# Substitutions in a minibinder against Sen15

The target was the probable tRNA-splicing endonuclease subunit Sen15 of *Schizosaccharomyces pombe*.

Target sequence: MQHNTFLPNDAVEEQKQNPYYGILRAVETDLRLGQRWCELKVHVLDIDLKTKRPLLSGIPVNGQLKDKLQYVLPLYLQETISIEFLSSVFDSMKKLSLPLVKDARGLSGDEFFLYLGIMCSDSTIVYYKITDGLIKPRQNDEE

Starting binder sequence: QKIEGRRFGIEPILEINGVPIKVPDSFLQMLAEDFNNGSISLEELVELSMKEAEEVYKEFLAQN

Computed backbone of the complex, before any changes:
């Protein structure tokens, strides 16, 4: 089966037909206006055979952190997200040769990370950092 | 037998009305463990962590 049954329409019409278009626009607006990210770009991940999933990239405030290109996966809160889904997201980013950033808080320090941009019921966007691997506790006396 | 799968670290980036909110790390590690082992959904993890963040924020307001 061919993946990506994308209808031959102009780019704007094709984006509007994507079931994630609404959440993509909401997260992009929050990053640009609320979080003040710059250099925002949209990437397309092939997670399954039916749906192309948008992924945002950008640089948080001031752009001085050149090695800190960040990635945000837009999600609706009520989506069913599994470990297999998250694994596929990271694997797809690697297939696209995206420059992934290592998480210094990862147990080995080699773990990549991204953010989930999740729309809650009150239309606010909350962000969760997802590291591909275990992370260290934040507090020295944590048990 | 459970097949040892890929495991993920999870950390909320929380701010309420300009106030950074720190949910206790032990609580977040418990939620992340439950998510990684399939005991709770991502939606449940988010709802529980946001509820805790709101409680922390209420305590901040009561003291300031």

However plausible they seem, all structures and binding effects described here were computed, not measured.

## 1. R6L and P24D

In the starting design, which was the first reference, the binder's loop residue Arg6 lay against target Ser87 and formed salt bridges with Asp91 and Asp132, close to the positive Lys94. Binder Pro24, in another loop, only grazed target Arg138.

The pair was predicted to be harmless, and the reference stood. Leu6 rested on target Ile83 and Ser87, while Asp24 found no lasting partner. Nonpolar contact and relief from charge repulsion may have offset the lost salt bridges.

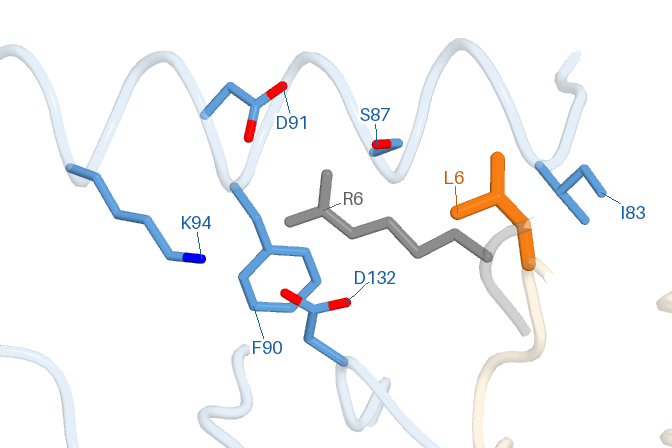
R6L is shown with the old side chain gray, the new one orange and target residues, including Ile83, Ser87, Asp91 and Asp132, blue. Here and below, any dashes link polar atoms that lie close in one sampled model; the description keeps to bonds found in a majority of the models.

## 2. G9V and I13M

Gly9, in the binder's first strand, made backbone hydrogen bonds with target Thr131 and Gly133. Just past that strand, binder Ile13 touched target Tyr115 and Tyr127 and bonded to the latter's backbone.

This design came out behind in the prediction and was dropped. Val9 reached target Ile135 but lost the bond to Gly133, and Met13 held target Tyr127 but not Tyr115. A branched residue replacing glycine may have disturbed strand pairing, although either substitution could have been responsible.

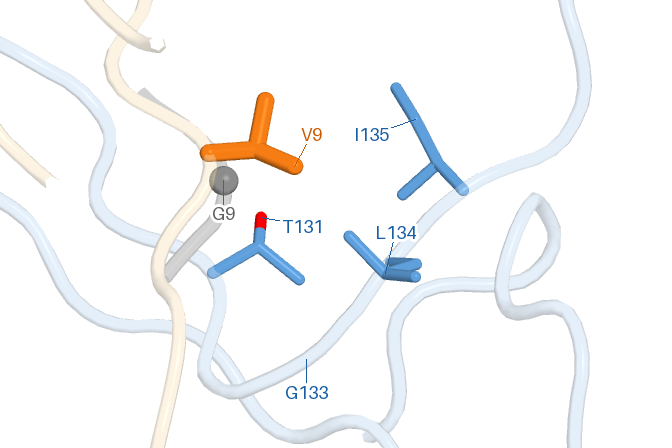
G9V is shown with target Thr131, Gly133, Leu134 and Ile135.

## 3. S26N

Ser26, in the binder's first helix, had no persistent contact with the target.

The design came out level in the prediction and was not adopted. Asn26 likewise engaged nothing consistently, so exchanging these small polar residues probably mattered little.

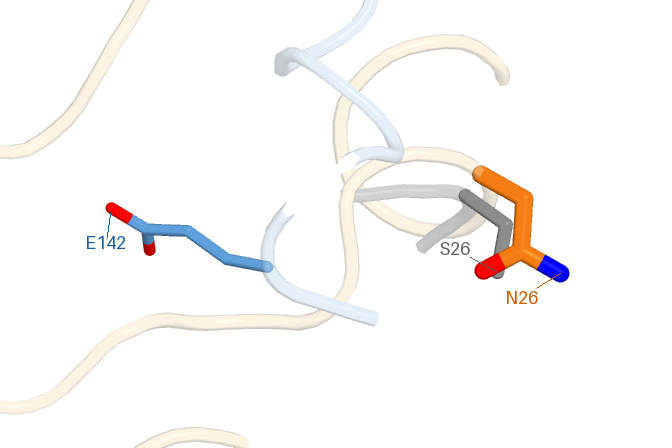
S26N is shown with target Glu142.

## 4. R6H and V23Q

Histidine replaced binder Arg6, the partner of target Asp91 and Asp132. Glutamine replaced the binder's loop residue Val23, whose backbone bonded to target Arg138.

Together they were predicted to be helpful, and this design became the reference. His6 formed a hydrogen bond with target Asp132, and Gln23 retained the backbone bond. Packing also shifted elsewhere, with binder Phe35, Leu42 and Val46 gaining target Ile81, Leu75 and Ile118, respectively. The local contacts did not explain the gain, and neither substitution could be credited alone.

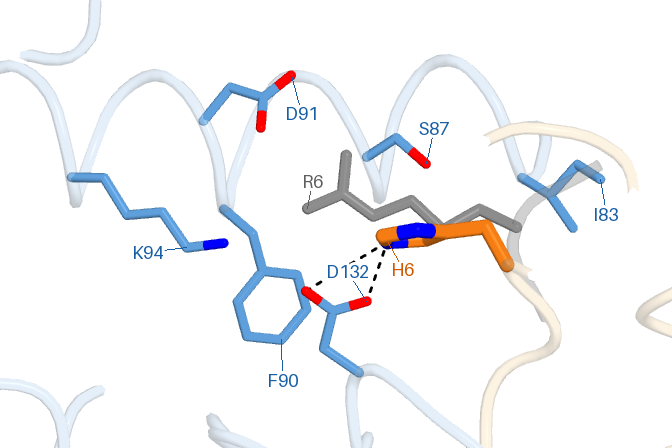
R6H is shown with target residues including Ser87, Asp91, Lys94 and Asp132.

## 5. I10Q and L45M

Ile10, in the binder's first strand, lay against target Ile130. Leu45, in the binder's second helix, leaned on target Tyr128.

The prediction put this design far behind, and it was discarded. The binder could not be placed reliably, so no new contacts could be assigned. One possible cause was the polar glutamine, since burying an amide against a hydrocarbon side chain leaves its hydrogen bonds unsatisfied.

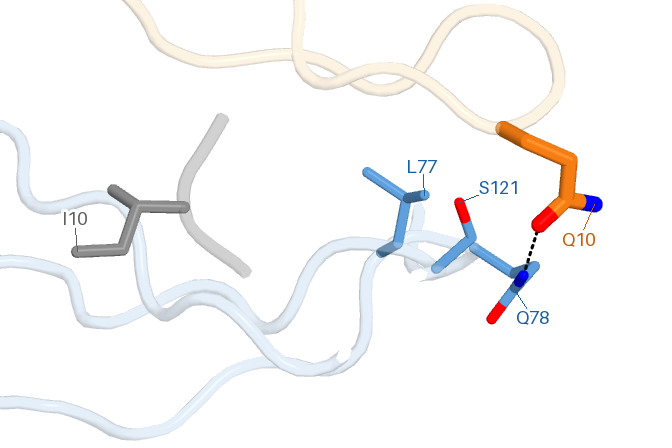
I10Q is shown with target Leu77, Gln78 and Ser121, with the old binder superimposed on the new pose.

## 6. R7K

Binder Arg7, in the first strand, paired with the backbone of target Gly133 and touched Leu134.

Lysine was predicted to be harmless, leaving the reference unchanged. Lys7 preserved both interactions, which apparently depended on the backbone and a long side-chain stem more than on arginine's tip.

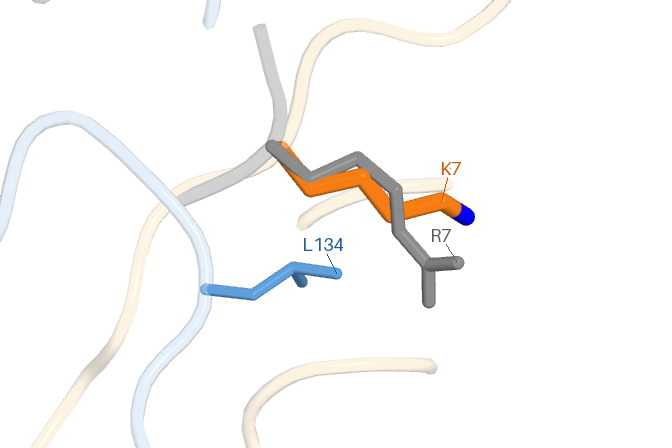
R7K is shown with target Leu134.

## 7. L45M

Binder Leu45, the helix residue beside target Tyr128, was now replaced on its own.

The design tied with the reference in the prediction and was not carried forward. Met45 still met the tyrosine ring, as a hydrophobic residue of similar size might be expected to do. This pointed to I10Q as the main cause of the large loss in design 5.

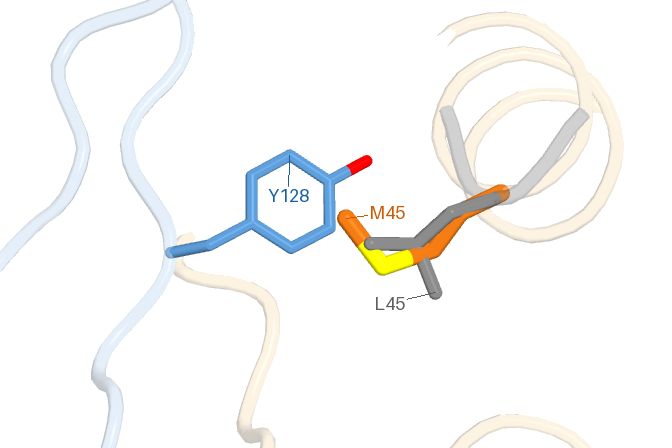
L45M is shown with target Tyr128.

## 8. I10V and I13W

Binder Ile10, which touched target Ile130, was shortened to valine. Binder Ile13, which touched target Tyr115 and Tyr127, was enlarged to tryptophan.

The combination was predicted to be very harmful and was rejected. No dependable model of the complex emerged. Valine may have left a gap against target Ile130, or tryptophan may have crowded the target's tyrosines, but the two effects could not be separated.

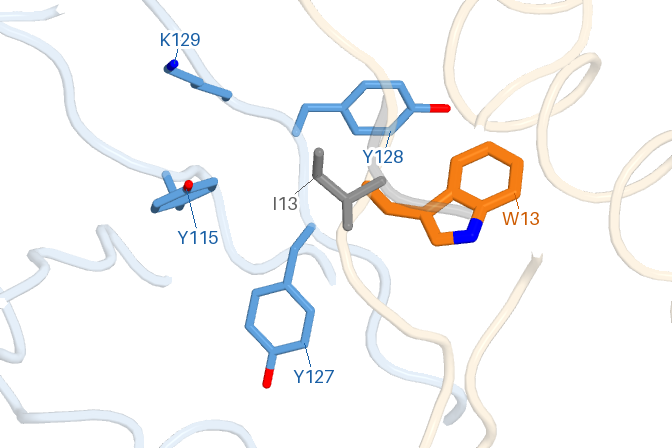
I13W is shown with target Tyr115, Tyr127, Tyr128 and Lys129.

## 9. L14Y and L42M

The binder's loop residue Leu14 only brushed target Val126. Leu42, in its second helix, nestled among target Leu75, Leu77, Ile81 and Ile118.

In the prediction this design fell behind, so the reference remained. Tyr14 lay against target Val126 and Tyr128 and formed a hydrogen bond with the latter, while Met42 touched target Leu116 and Ile118. Binder Ile13 lost target Tyr115, and binder Phe35 lost target Ile81. Disturbed packing, from either substitution, seemingly outweighed the tyrosine's added contacts.

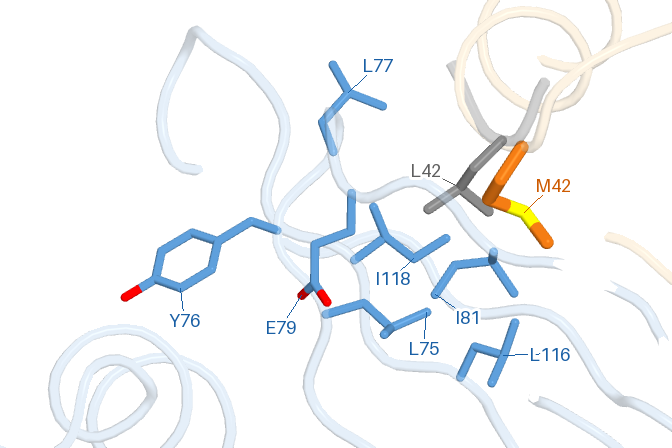
L42M is shown with target residues including Leu75, Leu77, Ile81, Leu116 and Ile118.

## 10. H6R and D25N

Binder His6, which bonded to target Asp132, reverted to arginine. Asp25, in the binder's first helix, had touched target Pro137 and Arg138, forming a salt bridge with that arginine and a hydrogen bond to its backbone.

The design came out ahead in the prediction and became the reference. Arg6 regained the salt bridges to target Asp91 and Asp132, while Asn25 kept the packing and hydrogen bond without the charge pair. The restored bridges may have contributed, but designs 1 and 4 had fared no worse without them, so the credit remained uncertain.

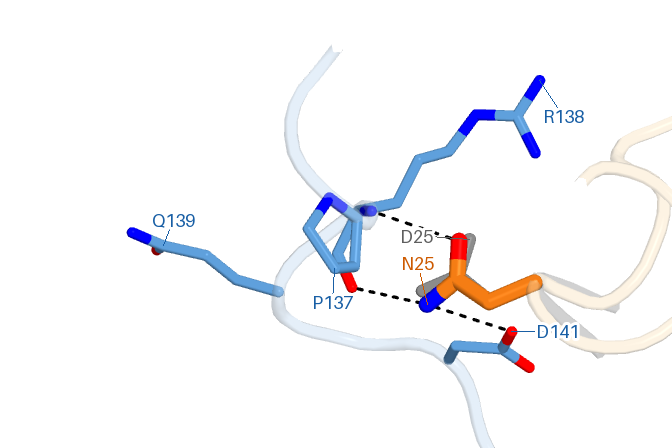
D25N is shown with target Pro137, Arg138, Gln139 and Asp141.

## 11. F35L

Phe35, in the binder's first helix, rested on target Ile81 and Leu86.

Leucine was predicted to be slightly helpful and was carried into the new reference. Leu35 kept both partners and added target Ser82, which binder Ser39 now also reached. Binder Ile10 and Ile13 gained contact with target Tyr128. The smaller hydrophobic side chain perhaps let the two surfaces settle closer together.

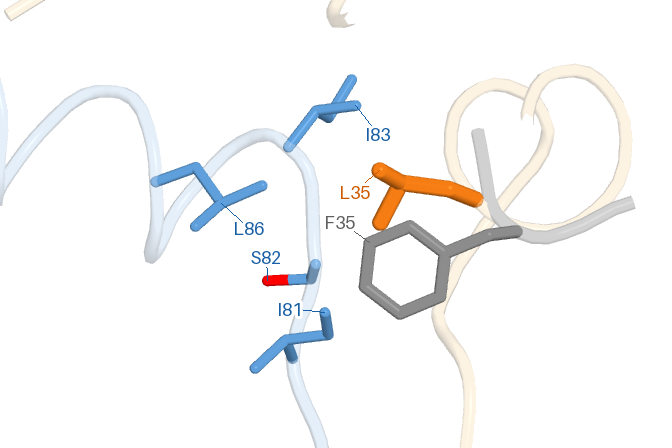
F35L is shown with target Ile81, Ser82, Ile83 and Leu86.

## 12. I13L

Binder Ile13 now touched target Tyr115, Tyr127, Tyr128 and Lys129.

The substitution was predicted to be harmless but offered no gain, and isoleucine stayed. Leu13 lost target Tyr128 and Lys129, yet kept Tyr115, Tyr127 and the backbone bond, suggesting that these were the more important interactions.

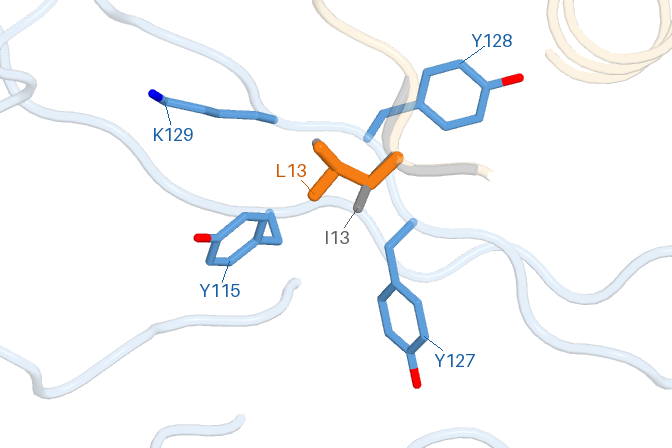
I13L is shown with target Tyr115, Tyr127, Tyr128 and Lys129.

## 13. K22E and L42A

The binder's loop residue Lys22 lay alongside target Arg138. Binder Leu42 contacted target Leu75, Leu77, Glu79, Ile81 and Ile118, with a backbone bond to Glu79.

This design came out neither ahead nor behind in the prediction and was set aside. Glu22 formed a salt bridge with target Arg138. Ala42 retained the backbone bond but packed only against target Leu77 and Ile118. The new charge pair may have compensated for lost packing, or both changes may have been minor.

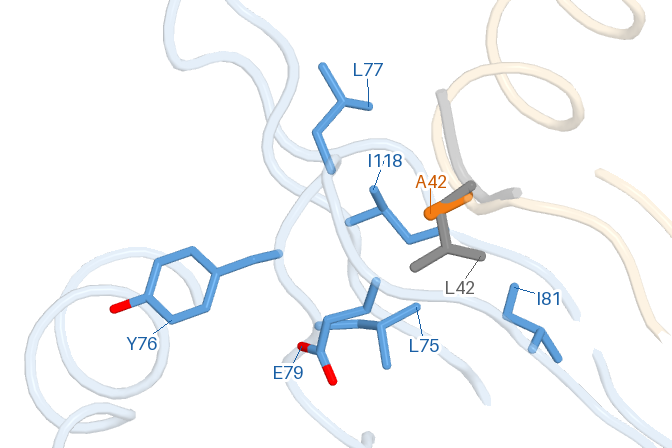
L42A is shown with target residues including Leu75, Leu77, Glu79, Ile81 and Ile118.

## 14. I13Q

Glutamine replaced binder Ile13 at its site against target Tyr115, Tyr127, Tyr128 and Lys129.

The prediction was essentially unchanged, as was the reference. Gln13 maintained all those contacts and the backbone bond. Its methylene groups probably supplied the packing while its amide stayed accessible to water, an arrangement that binder position 10 may not have allowed.

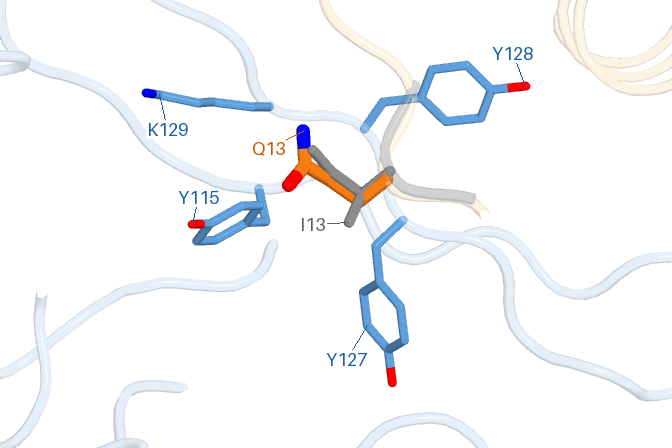
I13Q is shown with target Tyr115, Tyr127, Tyr128 and Lys129.

## The final design and what the predictions favored

Design 11 was the best overall. Carrying V23Q, D25N and F35L, it came out far ahead of the start in the prediction, with a confidently modelled interface.

Final binder sequence: QKIEGRRFGIEPILEINGVPIKQPNSFLQMLAEDLNNGSISLEELVELSMKEAEEVYKEFLAQN

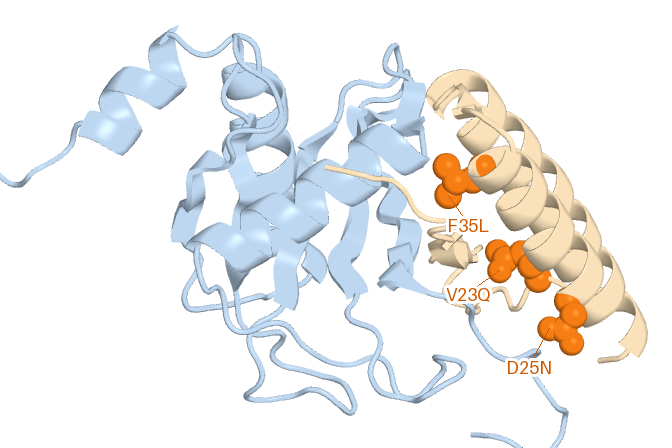
The final complex is shown with the target pale blue, the binder pale orange and the side chains that differ from the start as orange spheres.

The predictions favored a binder whose residues 7 to 13 paired, backbone to backbone, with the target strand from Tyr127 to Gly133. Within this stretch, binder Phe8, never varied, sat among target Ile83, Leu86, Phe90 and Ile130. Binder Gly9 and Ile10 were best left alone, and a polar residue at position 10 appeared especially costly. Position 13 accepted isoleucine, leucine or glutamine, whereas methionine and tryptophan appeared only in pairs that fell behind.

On the binder's helices, the predictions favored leucine slightly over phenylalanine at position 35 and accepted leucine or methionine at position 45, against target Tyr128. Binder Leu42 and Val46 covered the hydrophobic patch around target Leu77 and Ile118. Alanine at position 42 was tolerated alongside K22E, but L42M with L14Y was a combination to avoid.

Charge requirements looked looser. Binder positions 6, 7 and 22 tolerated change, and the best predicted design met target Arg138 with the neutral, polar Gln23 and Asn25. Overall, the predictions favored preserving strand pairing and hydrophobic fit over any particular salt bridge.